# Designing a minibinder against archaeal Endonuclease V

Target sequence: MAEKFSFGKLKDMQSQVAAQVVLEDGIKPEDIKYIAGFDISYQGDNCVCAAVVLDYKTLQVVEKKVVVTKVPMGYVPGFLAFREGPPICQAYYDLEYEPDVILVDGHGIAHPVRSGLAVFVGVELGKPCIGVAKGLLVGEVKDNDIILEGEVVGRLVKTKEYANPLYVSPGHMMSIGTSAEIVKHCVVPPHKMPEPLHLAHRFADKNMKEVKKE

Starting binder sequence: QKTEDGIALFERGNQVLKVTLMKHNKKKNQVVVLLMLFEDGDLVRMSVVPAPIAPDDDPNFVSFKLNEEQLLRVSFATPEQPSLDVRIKLKR

Computed backbone of the complex, before any changes:
Amino acid sequence: MAEKFSFGKLKDMQSQVAAQVVLEDGIKPEDIKYIAGFDISYQGDNCVCAAVVLDYKTLQVVEKKVVVTKVPMGYVPGFLAFREGPPICQAYYDLEYEPDVILVDGHGIAHPVRSGLAVFVGVELGKPCIGVAKGLLVGEVKDNDIILEGEVVGRLVKTKEYANPLYVSPGHMMSIGTSAEIVKHCVVPPHKMPEPLHLAHRFADKNMKEVKKE
Amino acid sequence: QKTEDGIALFERGNQVLKVTLMKHNKKKNQVVVLLMLFEDGDLVRMSVVPAPIAPDDDPNFVSFKLNEEQLLRVSFATPEQPSLDVRIKLKR
Repeated sequence: MAEKFSFGKLKDMQSQVAAQVVLEDGIKPEDIKYIAGFDISYQGDNCVCAAVVLDYKTLQVVEKKVVVTKVPMGYVPGFLAFREGPPICQAYYDLEYEPDVILVDGHGIAHPVRSGLAVFVGVELGKPCIGVAKGLLVGEVKDNDIILEGEVVGRLVKTKEYANPLYVSPGHMMSIGTSAEIVKHCVVPPHKMPEPLHLAHRFADKNMKEVKKE
Repeated sequence: QKTEDGIALFERGNQVLKVTLMKHNKKKNQVVVLLMLFEDGDLVRMSVVPAPIAPDDDPNFVSFKLNEEQLLRVSFATPEQPSLDVRIKLKR
């Protein structure tokens, strides 16, 4: 427990990751074969990270994986990616089917230093990655765009008329427009979240309940 | 508790590299590691990488025992090109 976390150093790390982001599409939507969603459920300092890989055209499940691991650091406000990113990367490396695009429950560049969870995961894995969040973290909304410091960093995606919109921002190797298009494609009514994330959430919760029974 | 068997620390000047073995199934014949680099006690870099099997004869790597079956080989990055290179070797 002699390890400590300086906010200044953590922000420097975030900035170094953000500098590597590519906001041009690393794959065209018509070329996507597999898309994956990742979600985490917690029990103390243990976590269950679920990965669900879908066929992009049919949205049918081709693979599900669970990793039970310890979080690498305690919760530090503003730096969630360093807590959740490593378990997601671990689950990714367990996959037999390689996803072409990754969805995570969190923000991409719509983040105070343009370095949200989807940025960490996308840059670390070298893969197209999109953040899908349920609320605004930073900036303001204008005409369904998320504006931060005068720049478009994300887009609202409405999945149901009476539900709050999703806040979509790219993490890596995705443009804003393509990120929104992919998320819209993956929504299966009546679910609010895109199907890879919906199923990953359910799978993580199911497996966490089984861990607690022991 | 098996978490202690999967953690190694490397020190070089003011740097400490903490390497954590993440449990990995046998399908890909590799292990995934979490790398945390500390400078003067502050975390400054984090990476999650597969640990491939490395040849014994690379002089730029330092080896140490992680557990009964595995050696970890590590070279530290330079300040100008801060990439960490970590490999794992099955112990014979």

Every structure and binding outcome described here was computed, and none was measured.

## The binder's sheet and adjoining loops

Checked in silico, D40N looked like a wash for predicted binding. The binder's loop residue D40 had only grazed target K4, and N40 found no lasting partner, although binder M36 settled against target F5. The charge at this position appeared dispensable, and the starting design was retained.

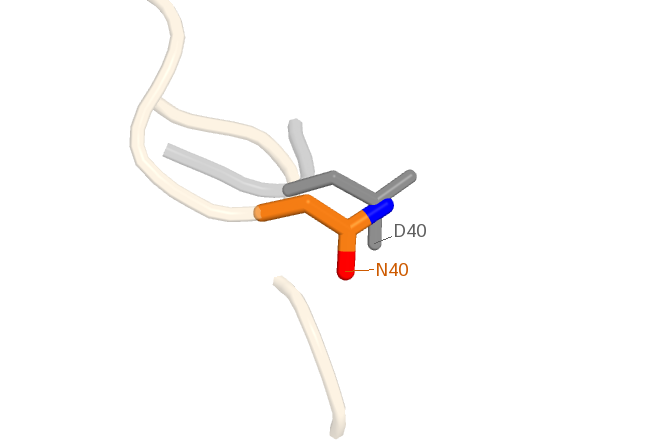
Binder change D40N, with the old side chain in gray and the new in orange; target residues, blue in close-ups, are too distant to appear here. In every panel, a dashed line is a polar contact in that particular model; the description keeps to bonds found in a majority of the models.

The predicted effect of H24I/R45K on binding was negligible. Binder position 24, on strand 3, had no stable target contact as either histidine or isoleucine. On strand 5, K45 kept the positive charge of R45 and brushed target M13 just as lightly. Neither change was kept.

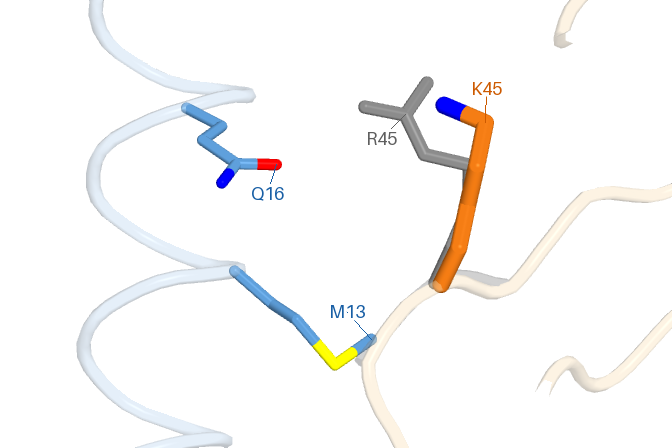
Binder change R45K beside target M13 and Q16.

Applied to the starting design, L43F/V49I disfavored binding in the model and was dropped. Both positions lay on binder strand 5. L43 had rested against target F5 and M13, and the larger F43 also reached target L10. I49 lost the faint contact of V49 with target E124, while neighboring binder V48 came away from target Y93. The added bulk may have disturbed the seating of the strand, but neither change could be blamed alone.

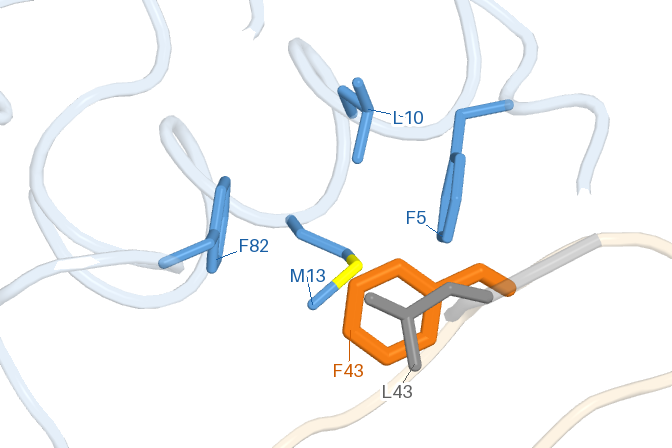
Binder change L43F among target F5, L10, M13 and F82.

According to the model, K23L/N25S likely enhanced binding, and this became the best design so far. On binder strand 3, K23 had skimmed target Q90, whereas L23 packed against target D94. S25 gave up the marginal contact of N25 with that same aspartate. Elsewhere, binder F38 met target M1 and binder D42 met target K4. Leucine may have fitted this helical surface better than a flexible lysine, though this design alone could not separate the two changes.

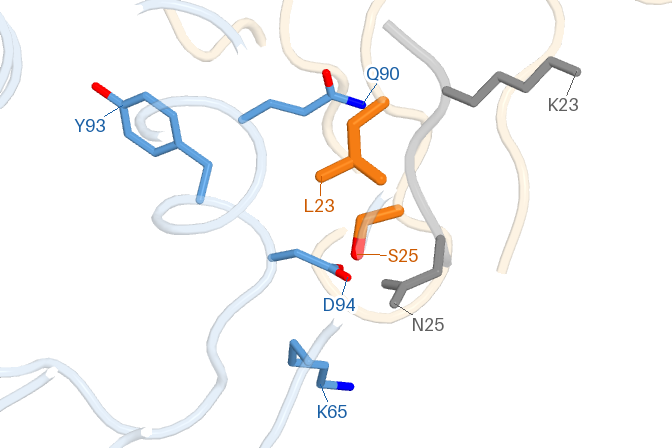
Binder changes K23L/N25S with target K65, Q90, Y93 and D94.

An in silico check of E4G suggested binding on a par with the best design so far. Neither residue at this position on binder strand 1 engaged the target. The contact between binder F38 and target M1 disappeared at no evident cost, and E4 stayed.

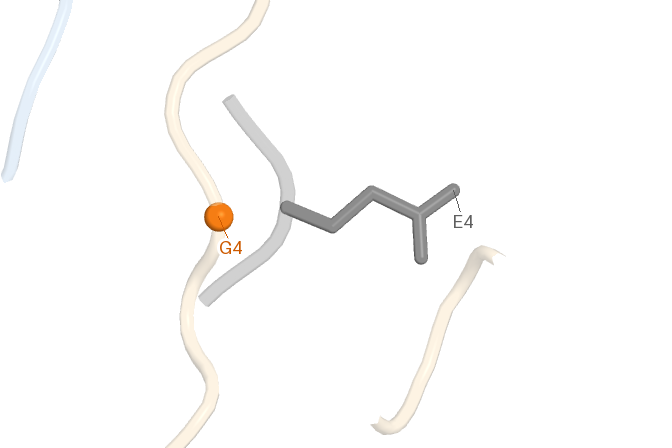
Binder change E4G, with no target residue near enough to draw.

## Facing the target's helices and N-terminus

For V48F, the computed effect on binding was unfavorable. On binder strand 5, V48 had nestled against target P86, C89 and Y93 and made a backbone hydrogen bond to target E124. F48 packed against target P86, C89, F120 and E124, but lost Y93 and the hydrogen bond. The binder shifted, bringing its M22, H24 and S25 onto target Y93. Meanwhile, binder K18 lost its salt bridge to target E3, and binder M22 lost its packing with target P86 and its hydrogen bond to target Q90. The ring was probably too large for the original fit, and valine was retained.

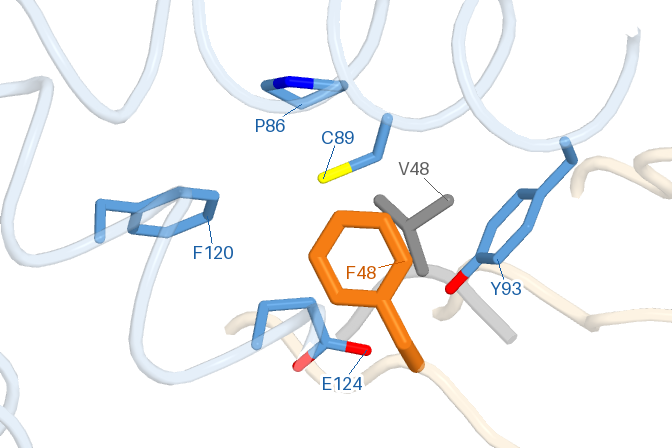
Binder change V48F with target P86, C89, Y93, F120 and E124.

Added to the best design so far, V16I/L43Y strongly disfavored predicted binding and was discarded. Binder V16, on strand 3, had lain against target M1, and binder L43 against target F5 and M13. The altered binder could not be placed reliably on the target, so its contacts were unknown. A bulky ring with a polar hydroxyl may have suited that nonpolar patch poorly, but V16I could also have contributed.

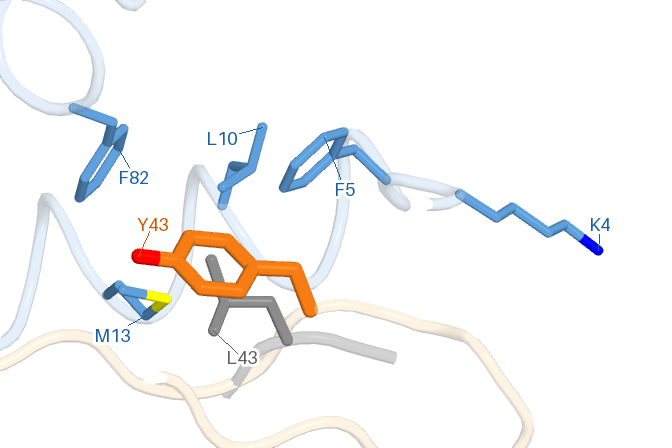
Binder change L43Y with target K4, F5, L10, M13 and F82.

The model indicated that K18Y likely diminished binding by a wide margin. On binder strand 3, K18 had packed against target M1 and formed a salt bridge with target E3. Y18 held neither contact, and binder F38 also parted from E3. A neutral ring could not replace the charge pair, which plausibly held the target's N-terminal segment against the sheet. Lysine stayed.

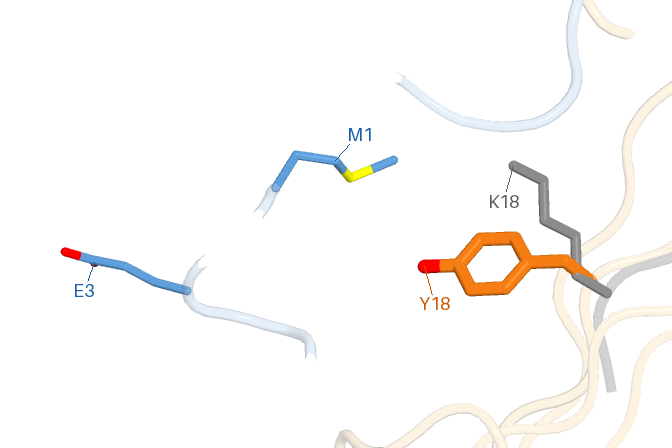
Binder change K18Y near target M1 and E3.

## Strand 3 and the binder's helix

Tested computationally, the reversion S25N appeared to leave binding about the same. Binder S25 had no persistent contact, and the restored N25 only brushed target Y93 and D94. Because this design still carried L23, it pointed to K23L as the source of the earlier gain. S25 was carried forward.

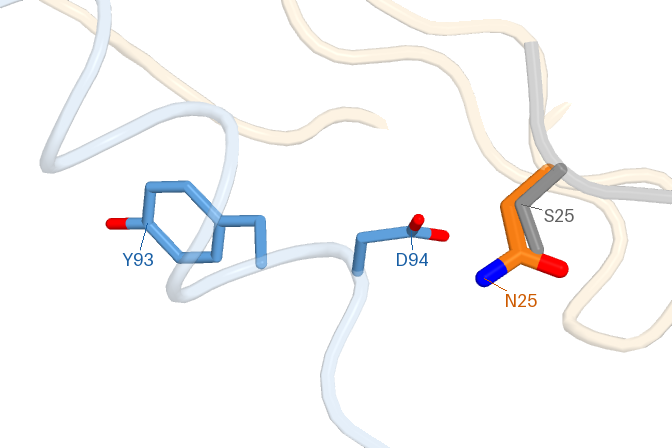
Binder change S25N beside target Y93 and D94.

The predicted effect of L72E on binding was highly favorable, and the change joined K23L/N25S in the best design so far. Position 72, on the binder's helix, made no sustained target contact before or after. The differences lay elsewhere: binder L23 gained packing with target Q90, binder Q30 hydrogen-bonded to the backbone of target Y93, and binder R45 hydrogen-bonded to target Q16. Binder M46 lost touch with target P86. Replacing a nonpolar side chain with an acid may have acted indirectly, but the contacts did not reveal how.

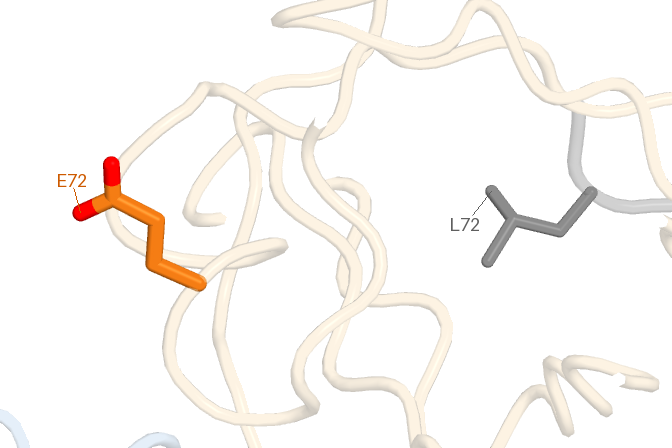
Binder change L72E, with the old binder overlaid on the new pose and no target residue close enough to draw.

## Polar contacts and packing across the sheet

Introduced into the best design so far, M36I/S47A weakened modelled binding and was not kept. On binder strand 4, I36 lost the slight contact of M36 with target P72. On strand 5, S47 had hydrogen-bonded to target E124, which A47, lacking a hydroxyl, merely grazed. Binder V16 also left target M1. The missing hydrogen bond was a plausible cause, although the changes were not tested separately.

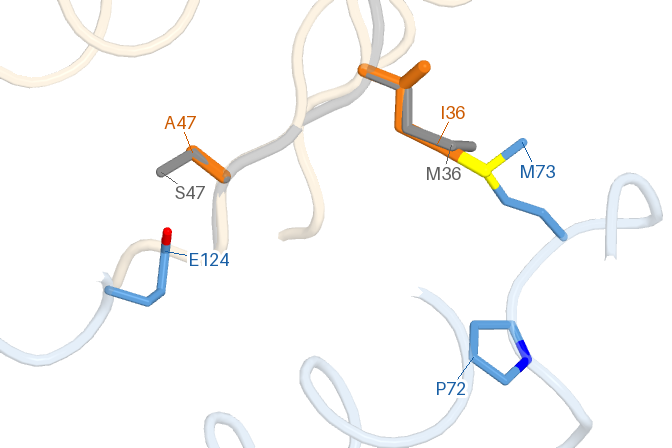
Binder changes M36I/S47A with target P72, M73 and E124.

Judging by the model, K18M/Q30W likely reduced binding. The uncharged binder M18 lost the salt bridge to target E3. On binder strand 4, W30 packed against target Y93 in place of the hydrogen bond from Q30 to its backbone. Binder M46 regained target P86, but binder F38 left target E3, and the hydrogen bonds from binder G41 to target K4 and binder R45 to target Q16 vanished. The result echoed K18Y, though W30 may have shared the responsibility. Both changes were dropped.

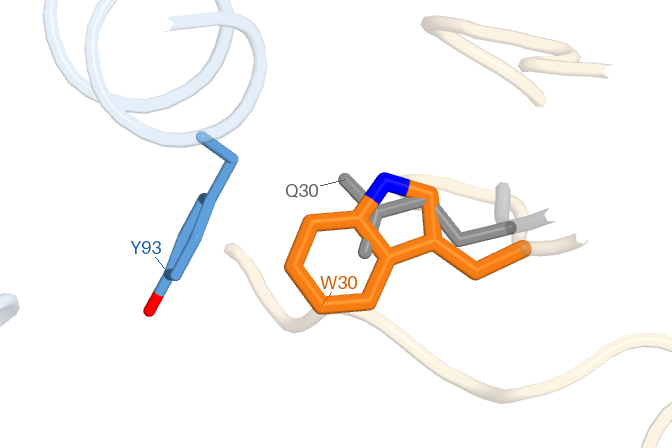
Binder change Q30W beside target Y93.

## Along strand 5

Evaluated in silico, V44I looked like neither an upgrade nor a downgrade. Binder V44 and I44 both leaned on target K9, so the extra carbon seemed tolerated without adding anything useful. Binder V16 lost target M1 here too, suggesting that this contact mattered little. V44 was retained.

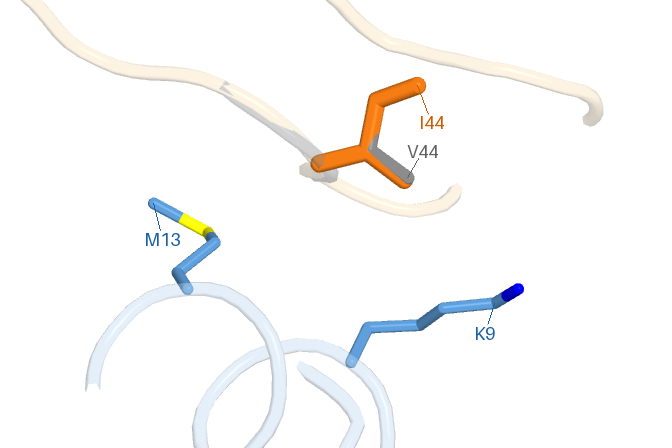
Binder change V44I near target K9 and M13.

D42G/S47A had an unfavorable computed effect on binding and was set aside. Binder D42 had packed against target K4 and K9, forming a salt bridge with K4, whereas G42 scarcely reached either lysine. Binder A47 again lacked the hydrogen bond to target E124. A new backbone hydrogen bond from binder E39 to target K9 evidently did not compensate. Both designs containing S47A had fared worse, which cast suspicion on it without isolating it.

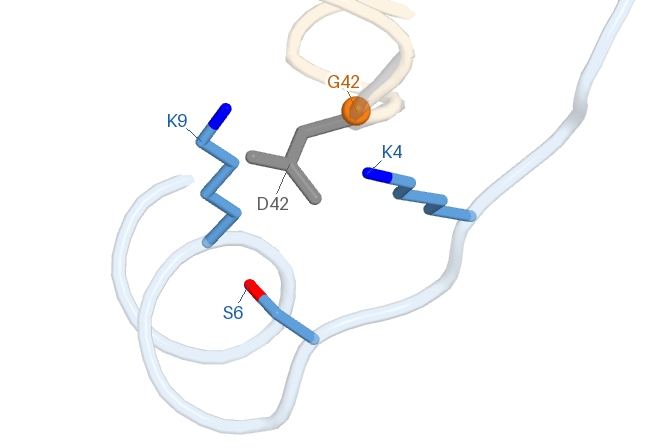
Binder change D42G with target K4, S6 and K9.

Applied to the best design so far, R45K/N67D was predicted to be binding-neutral. Binder K45 preserved the hydrogen bond of R45 to target Q16, suggesting that either long, basic donor could serve. Binder loop position 67 had no steady contact in either form. Neither change was adopted.

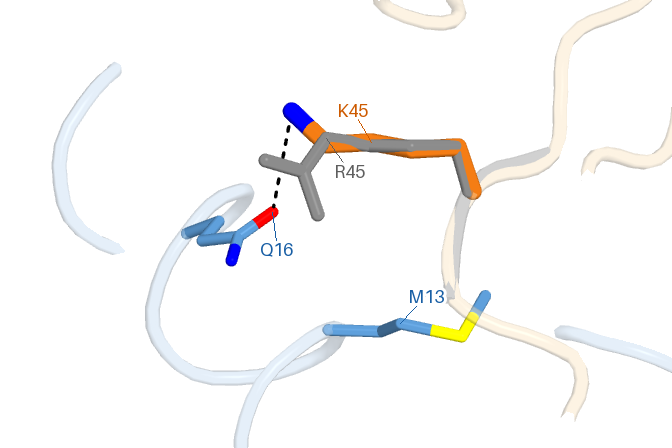
Binder change R45K with target M13 and Q16.

## The whole interface

The best design overall carried K23L/N25S/L72E. Its predicted binding was far better than that of the starting design, and its interface was modelled with confidence.

Final binder sequence: QKTEDGIALFERGNQVLKVTLMLHSKKKNQVVVLLMLFEDGDLVRMSVVPAPIAPDDDPNFVSFKLNEEQLERVSFATPEQPSLDVRIKLKR

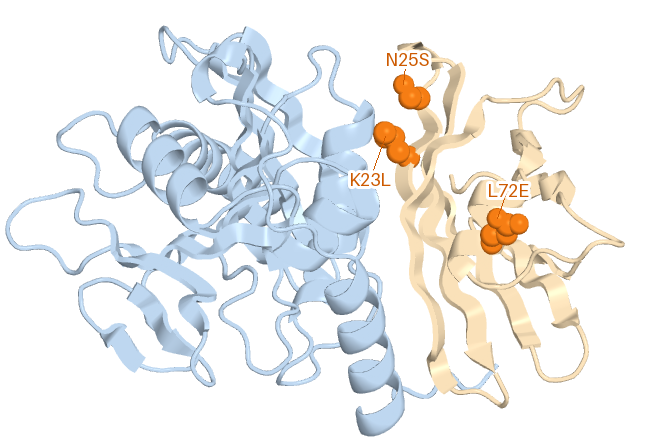
The final complex, with the target in pale blue, the binder in pale orange and the side chains of K23L/N25S/L72E as orange spheres.

The predictions favored a sheet presenting moderately sized nonpolar side chains to the target's helices. Binder M22, V32, L34, M46, V48 and P50 covered the surface around target F82, P86, Y93 and F120. Binder L43 met target F5 and M13, and L23 extended the packing to target Q90 and D94.

Around this core, the predictions favored complementary polar groups. The clearest case was binder K18 opposite target E3. Paired changes gave weaker support for an acid at binder 42 opposite target K4 and a hydroxyl at binder 47 opposite target E124. Binder K27 and R73 formed salt bridges with target E96 and E124, respectively, but were never varied. Binder position 45 accepted arginine or lysine, and position 72 strongly preferred glutamate to leucine despite having no direct contact.

The predictions argued against removing the positive charge at binder 18 or placing phenylalanine at 48. Less conclusively, they disfavored aromatic rings at 43 and the loss of the polar side chains at 42 and 47.